Interviewer: The target is the putative DNA polymerase III epsilon subunit from the Terrabacteria group, possibly just one domain: MTRVVAVDVETASSDHRSMCAIGLSVLENGVLEEAFYSLIKPAANANHFEYFNTKVHGIHPKDVQDAPTLPEVYPTIKSLLESGIVVAHNAVFDVSVIKNCCLNTGCPVPKVTYFDSVPLSRRAFPLLVNHKLDTVARYLKIPLDHHHAGSDAYACLAIVAAAMAKYEMCDCETMLNYLKISLKRM

The starting binder is a nanobody: QVQLVETGGGLVQAGGSLRLSCAASGSTSSIQLMGWFRQAPGKEREFVATIQWYRGITYYADSVKGRFTISRDNGKNMVYLQMHSLKPEDTAIYYCAANYYTVSRDPSAMRYWGQGTQVTVSS

This is the structural model for those sequences.
């Protein structure tokens, strides 16, 4: 069965080079686990924190002052991202942040195959008022501390697992083909 | 920038109990994982238990599952290891450790270490 890796990032500002947290979860052989969570000290050229971002995720400049930089933890992150098919909720955002942070810090851009859990959620659970992460998680009774990258990545992957259970499919890629959801490359 | 101080070690008879405590101080806001490792004489440092700071997810070495419980104090920088049904094989120096990301049961990946506290289990 294909391994699925969920990723979620938080940013200090609207600058996609300003990653300040990252969470990764893994689904393999029916087992869902949190695989990685870290705060990230943004690079000096992207370390401004906007009020709205901090209000949303609760991360302040002082919280990341002693956090690792992306290069310090990136080998672990790259290995996980390249270990399976990647998913994120609104994946274009997370993929863009990862790519821009890698380019800005000299880390190699990971070779990622990915899809978005938003279209998946729309097809699997069509009667919801919207398909924001918190709405889908509440409907599926998935515990969520929204805007924490570890909790958000875990919840994203739990949505994938719930969709697989609904369609009675053991393999994520088989389900995506059935639903006509295309995989993309980073 | 982070200091870890262990307390609670000592001598105990087999079958007995001890509770270890670890206080973290300094620049602790980036810590995401804390836990316990141990080193018996002539052996390498080995994983005992870890707890993720945010979600409270715990991991245990197979040799201590069901006998040891790791926990943390809500809102404080304290981690505890409650040890029950102690065996002579549990005799070791117990080290508190911390890391700024959640992945590792490997001692070489831990960023911060305490000085250790001796636990001796007599037969």
């Amino acid at each position: 069965m294909t391994r699925v890796v969920a990723v979620d990032v938080e940013t200090a500002s609207s600058d996609h080079r300003s990653m300040c947290a990252i969470g990764l979860s893994v689904l393999e052989n029916g087992v869902l686990e949190e695989a990685f969570y870290s705060l990230i000290k943004p690079a000096a050229n992207a370390n401004h924190f906007e009020y709205f971002n901090t209000k949303v995720h609760g991360i302040h400049p002082k919280d990341v002052q002693d956090a690792p930089t992306l290069p310090e933890v990136y080998p672990t992150i790259k290995s996980l991202l390249e270990s399976g098919i990647v998913v994120a909720h609104n994946a274009v955002f997370d993929v863009s942040v990862i790519k821009n942070c890698c380019l800005n810090t000299g880390c190699p851009v990971p070779k990622v195959t990915y899809f978005d859990s938003v279209p998946l959620s729309r097809r699997a659970f069509p009667l919801l008022v919207n398909h924001k992460l918190d709405t889908v998680a509440r409907y599926l009774k998935i515990p969520l501390d929204h805007h924490h990258a570890g909790s958000d990545a875990y919840a994203c992957l739990a949505i994938v697992a719930a969709a697989m259970a609904k369609y009675e499919m053991c393999d994520c890629e088989t389900m995506l083909n059935y639903l006509k959801i295309s995989l993309k490359r980073m | 920038q982070v200091q870890l101080v262990e307390t609670g070690g000592g001598l105990v008879q087999a079958g007995g109990s001890l509770r270890l405590s670890c206080a973290a101080s300094g620049s602790t806001s980036s810590i995401q994982l804390m836990g316990w490792f141990r080193q018996a004489p002539g052996k390498e440092r080995e994983f005992v238990a870890t707890i993720q700071w945010y979600r409270g997810i715990t991991y245990y070495a197979d040799s201590v599952k069901g006998r040891f419980t790791i926990s943390r104090d809500n809102g404080k920088n304290m981690v505890y290891l409650q040890m029950h049904s102690l065996k002579p094989e549990d005799t070791a120096i117990y080290y508190c450790a911390a890391n700024y990301y959640t992945v590792s049961r490997d001692p070489s990946a831990m960023r911060y270490w305490g000085q250790g506290t001796q636990v001796t289990v007599s037969s």

Where does it sit?

Designer: Against the target's strand from E33 to L39, flanked by K62 to P68, V73, and the region around H148. Numbering runs sequentially along each chain, without an antibody scheme. All structures and binding effects here are a model's predictions, not measurements.

Interviewer: In the binder's CDR1, S27 hydrogen-bonds to target D66. In CDR3, T102 packs against target Y37 and hydrogen-bonds to its backbone. What's the verdict on S27->D with T102->E?

Designer: Unfavourable, with weaker predicted binding and no reliable pose. Adding acids near target D66 and E34 may cause repulsion, though neither mutation is isolated. The start remains the baseline.

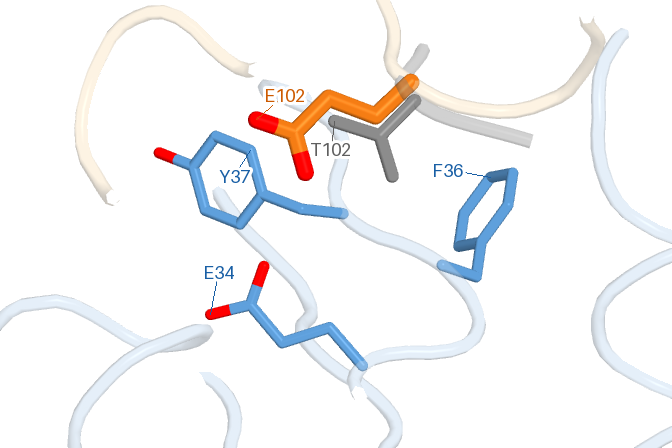
T102->E near target E34, F36 and Y37, with the old side chain gray, the new one orange and target residues blue. These views use one predicted model apiece and draw its polar contacts as dashes; a bond that most other predictions lack is treated as absent in the text.

Interviewer: CDR2's Y59 only grazes target E34. Does Y59->R improve on the baseline?

Designer: Yes, predicted binding improves, and we keep it. R59 makes no stable contact, while binder R105 nears the like-charged target R3, so the contacts don't explain the gain.

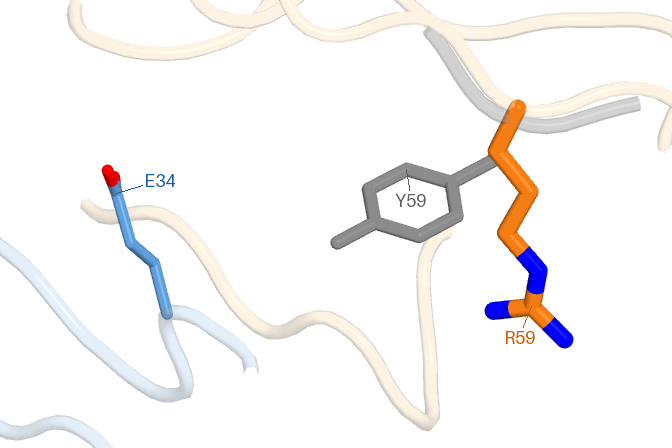
Y59->R beside target E34.

Interviewer: T102 holds target Y37's backbone, and CDR3's R105 lies near target R3. Is T102->I with R105->N a gain-of-affinity change?

Designer: No, it sharply reduces predicted affinity, and no dependable pose emerges. Isoleucine lacks threonine's hydrogen-bonding hydroxyl, which may matter, but losing the arginine could too.

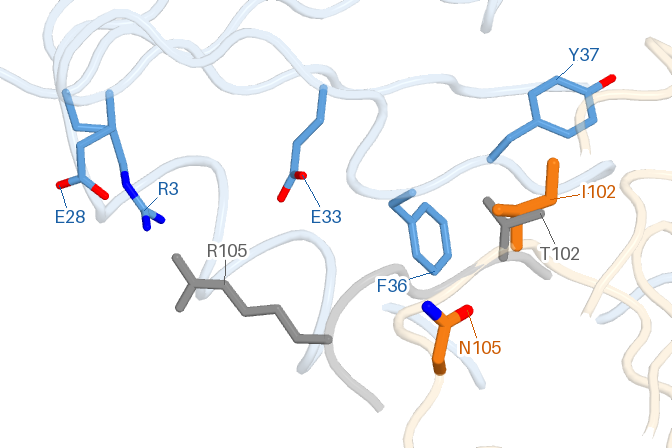
T102->I and R105->N with target R3, E33, F36 and Y37.

Interviewer: CDR1's S29 brushes target L39, K62 and D63, while CDR3's Y101 rests on target F36, S38 and V73. Estimate whether S29->L with Y101->R improves, impairs or maintains binding.

Designer: Likely impairs it badly, and the model can't settle on a placement. A charge probably suits that largely hydrophobic patch less than a ring does, although the leucine may share the blame.

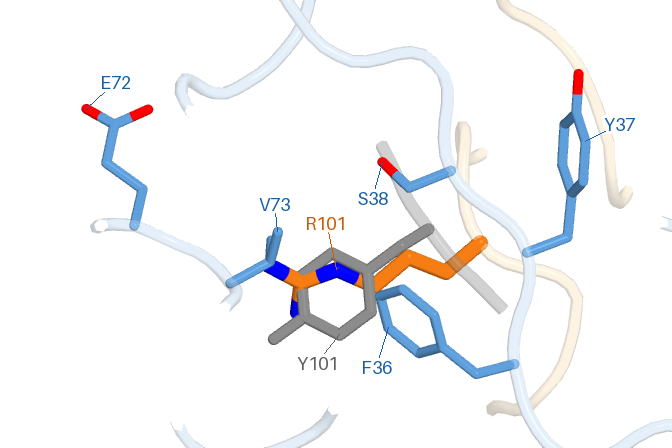
Y101->R near target F36, S38 and V73.

Interviewer: S29 still makes only glancing contacts, and CDR2's Y54 packs against target H148. True or false: S29->R with Y54->Q would boost affinity.

Designer: True, predicted affinity rises, making this the baseline. R29 forms a salt bridge with target D63 and lies against K62 despite their like charges. Q54 hydrogen-bonds to H148. Together these plausibly outweigh binder R55 and I57 losing their packing on target E34.

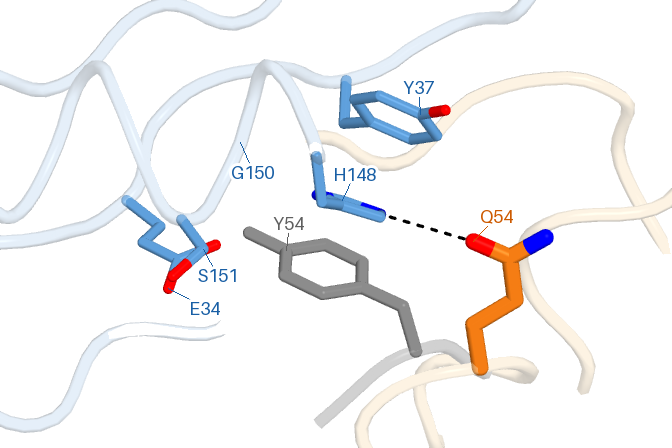
Y54->Q near target H148, G150 and S151.

Interviewer: CDR2's R55 forms a salt bridge with target E34 and leans on H148 and S151. What's the verdict on R55->F?

Designer: Strongly unfavourable, with much weaker predicted binding and an uncertain pose. A phenyl ring can't pair with glutamate, so the lost bridge is a likely cause.

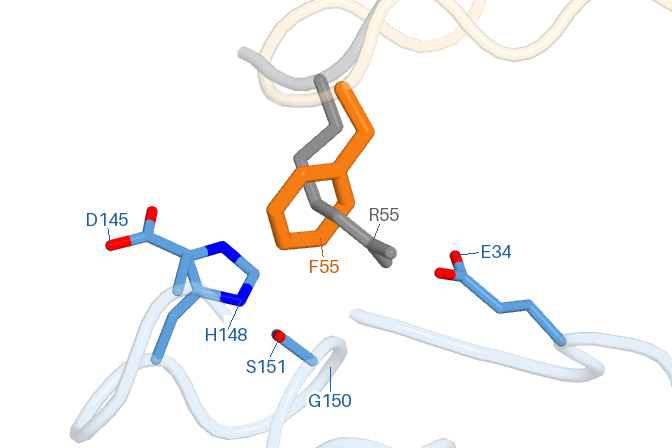
R55->F amid target E34, H148 and S151.

Interviewer: R29 bridges to target D63 and lies against K62. Does R29->G bind better than the baseline?

Designer: No, predicted binding declines. Glycine scarcely reaches D63. This single mutation suggests the arginine's bridge and packing are worth more than any repulsion from K62 costs.

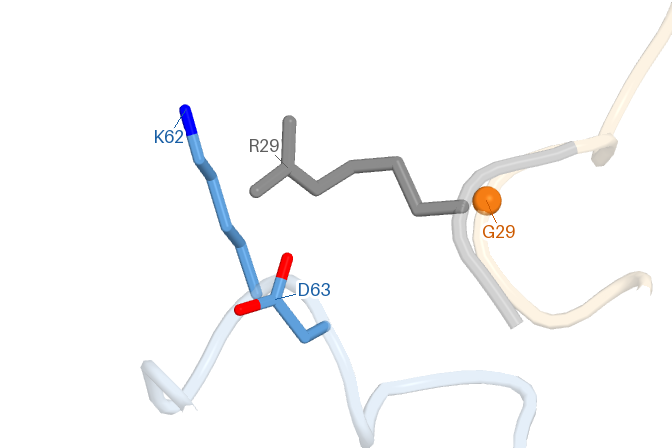
R29->G beside target K62 and D63.

Interviewer: CDR1's S30 hydrogen-bonds to the backbone of target D63 and A67, and packs on A67. Is S30->W a gain-of-affinity mutation?

Designer: No, predicted affinity falls steeply, with no trustworthy pose. So close to the target's backbone, there is probably no room for tryptophan.

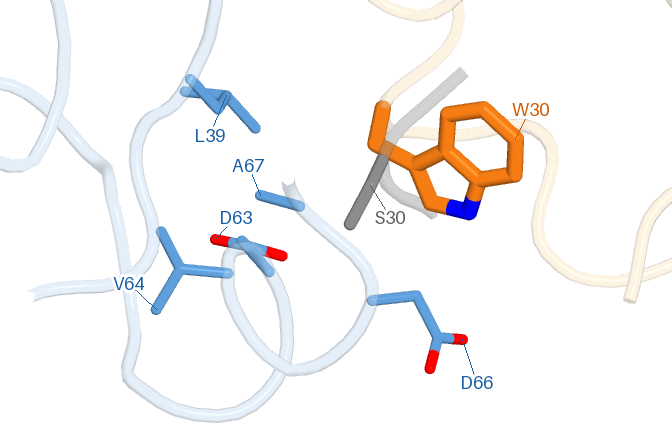
S30->W near target D63, D66 and A67.

Interviewer: Y101 covers target F36, S38 and V73. R105, still near target R3, now also bridges to E33. What's your estimate for Y101->F with R105->Y?

Designer: Likely a severe impairment. F101 retains the same partners, whereas Y105 has no lasting contact. That points toward the lost E33 bridge, though the missing hydroxyl at 101 can't be excluded.

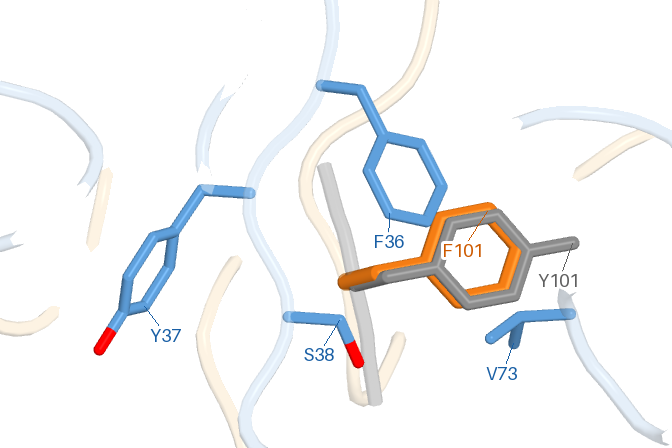
Y101->F against target F36, S38 and V73.

Interviewer: The baseline still has S30 bonded to the target's backbone and Y101 on the F36 patch. True or false: S30->A with Y101->W would boost affinity.

Designer: True, modelled affinity goes up, and both carry forward. A30 gives up the hydrogen bonds but still packs on target A67. W101 keeps tyrosine's partners and adds target P68. The broader ring may fill the patch better, but I can't divide the credit.

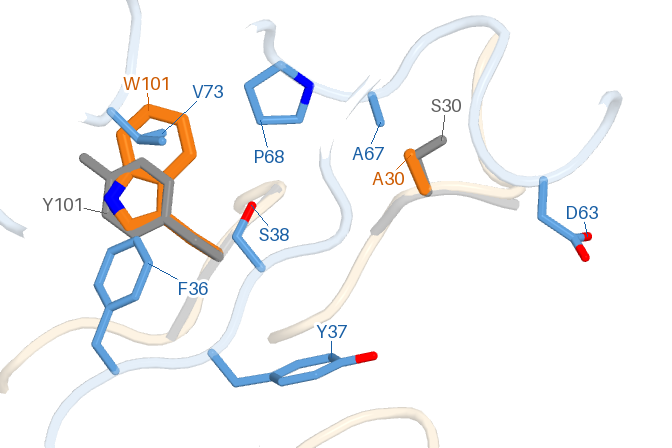
Y101->W and S30->A with target F36, A67, P68 and V73.

Interviewer: CDR3's S104 has no persistent target contact. What's the verdict on S104->T?

Designer: Neutral. Predicted binding is essentially unchanged, so serine stays. T104 hydrogen-bonds to target E34's backbone and touches A35, yet these extra contacts bring no evident benefit.

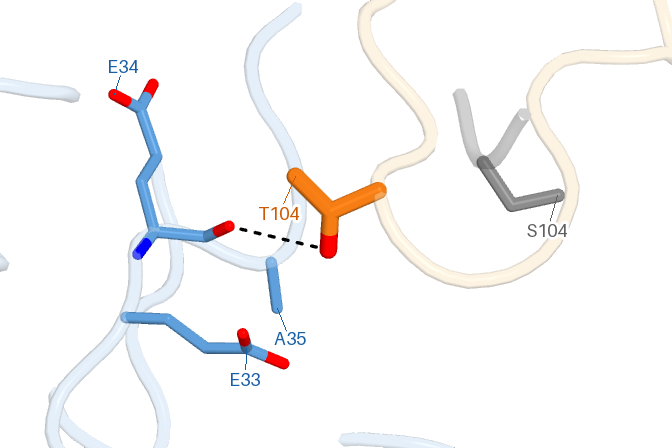
S104->T beside target E33, E34 and A35.

Interviewer: R55 still pairs with target E34 and contacts H148 and S151. Does R55->S improve on the baseline?

Designer: No, computed binding declines. Serine makes no consistent contact. With both a bulky and a small neutral replacement losing, arginine's charge and reach look like what counts.

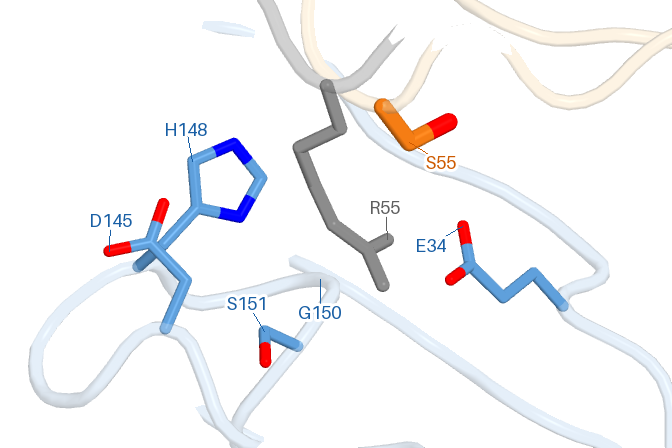
R55->S amid target E34, H148 and S151.

Interviewer: R29 bridges to target D63, and T102 bonds to target Y37's backbone. Is R29->K with T102->N a gain-of-affinity change?

Designer: No, predicted affinity drops heavily. K29 touches D63 without the bridge and remains near K62. N102 keeps the Y37 bonds and adds one to target E34. Elsewhere, binder Y100 and V103 gain contacts, but W101 loses target S38 and P68, and R55 loses H148. The broken bridge or the shifted packing could be responsible.

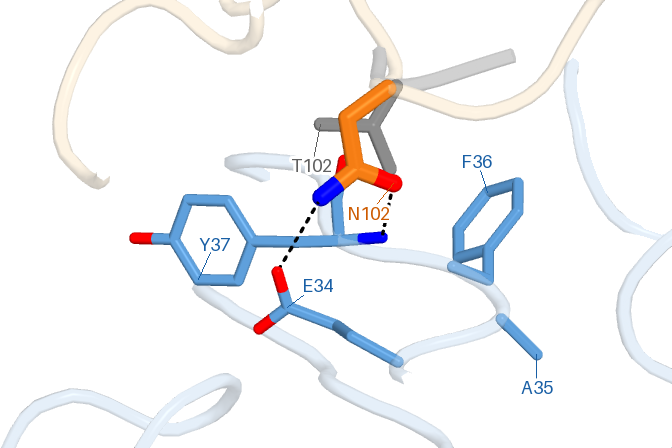
T102->N along target E34 to Y37.

Interviewer: CDR3's V103 has no stable target contact in this baseline. Estimate the effect of V103->G.

Designer: Likely improves binding, and it becomes the baseline. G103 just skims target A35, and binder S27 stops packing on target D66, neither of which explains the gain. Perhaps glycine lets the loop settle more comfortably.

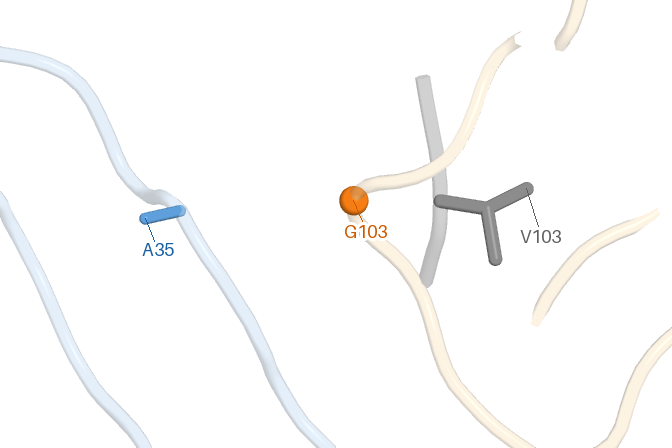
V103->G beside target A35.

Interviewer: G103 skims target A35, and CDR3's R111 grazes target E72. True or false: G103->K with R111->G would boost affinity.

Designer: False; expected affinity goes far down. K103 only brushes target A35 and T76, G111 holds no contact, and binder S27 returns to D66. Such small contact changes explain little; an altered loop shape is one possibility.

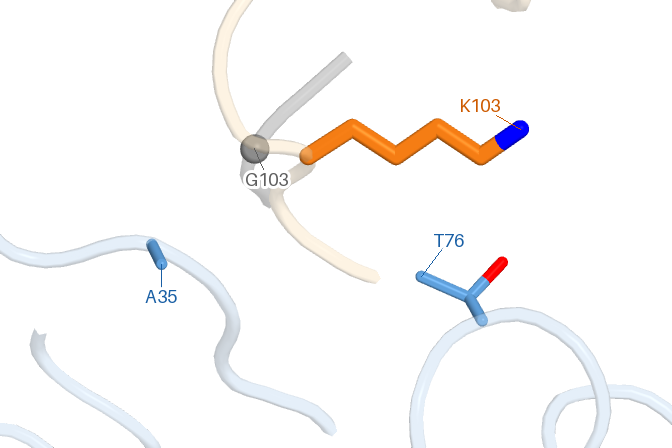
G103->K near target A35 and T76.

Interviewer: T102 still hydrogen-bonds to target Y37's backbone. What's the verdict on T102->W?

Designer: Very unfavourable, with much weaker predicted binding. W102 packs along target E34, A35 and F36, while binder S27 and R105 gain contacts with target D66 and E33. The backbone-to-backbone bond to Y37 survives, but threonine's side-chain bond is gone. Since asparagine kept such a bond in a variant that also lost, threonine's compact shape may matter alongside its hydroxyl.

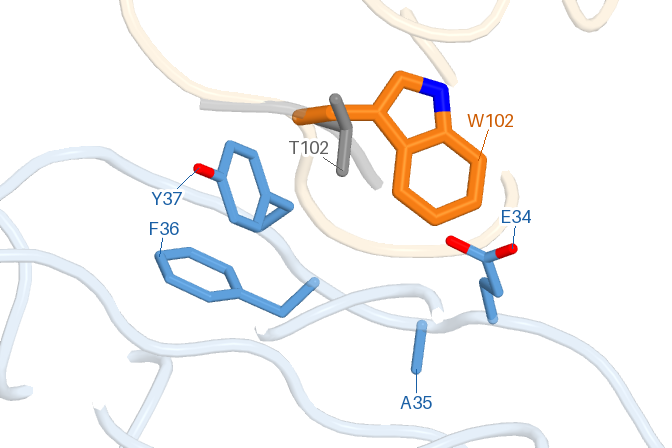
T102->W along target E34 to Y37.

Interviewer: Which design comes out best?

Designer: The one carrying S29->R, S30->A, Y54->Q, Y59->R, Y101->W and V103->G. It has a confidently modelled interface and is predicted to bind far better than the start: QVQLVETGGGLVQAGGSLRLSCAASGSTRAIQLMGWFRQAPGKEREFVATIQWQRGITRYADSVKGRFTISRDNGKNMVYLQMHSLKPEDTAIYYCAANYWTGSRDPSAMRYWGQGTQVTVSS

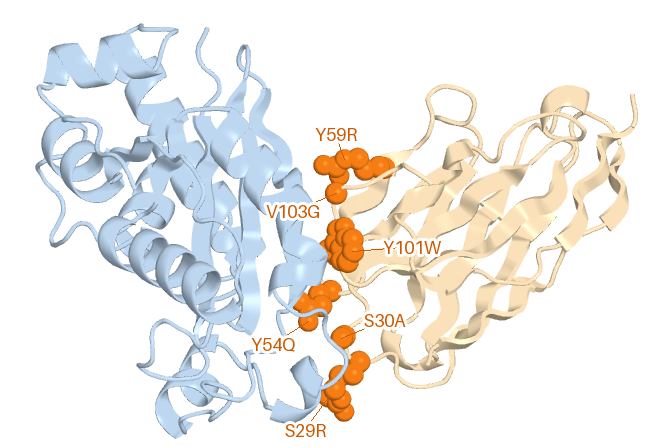
The whole final complex, with the target pale blue, the binder pale orange and side chains that differ from the start as orange spheres.

Interviewer: So what does this target want from a binder?

Designer: The predictions favor a CDR3 laid along the target's strand. Binder T102 bonds to Y37's backbone, Y100 bonds to S38 through its own backbone, and a broad aromatic at 101 covers F36, P68 and V73. Binder Q32 also packs against Y37.

Around that core, they favor arginines at binder positions 29 and 55, paired with target D63 and E34. Arginine also suits 59, where it hydrogen-bonds to E34's backbone in the final model. Glutamine at 54 offers target H148 a polar partner, while 30 and 103 do best small.

They argue against bulk at binder positions 30 and 102, and against neutral replacements for R55. More tentatively, since these mutations came in pairs, avoid adding acids near the target's acids, putting a charge at 101, or removing R105. Extra contacts alone are no assurance of better predicted binding.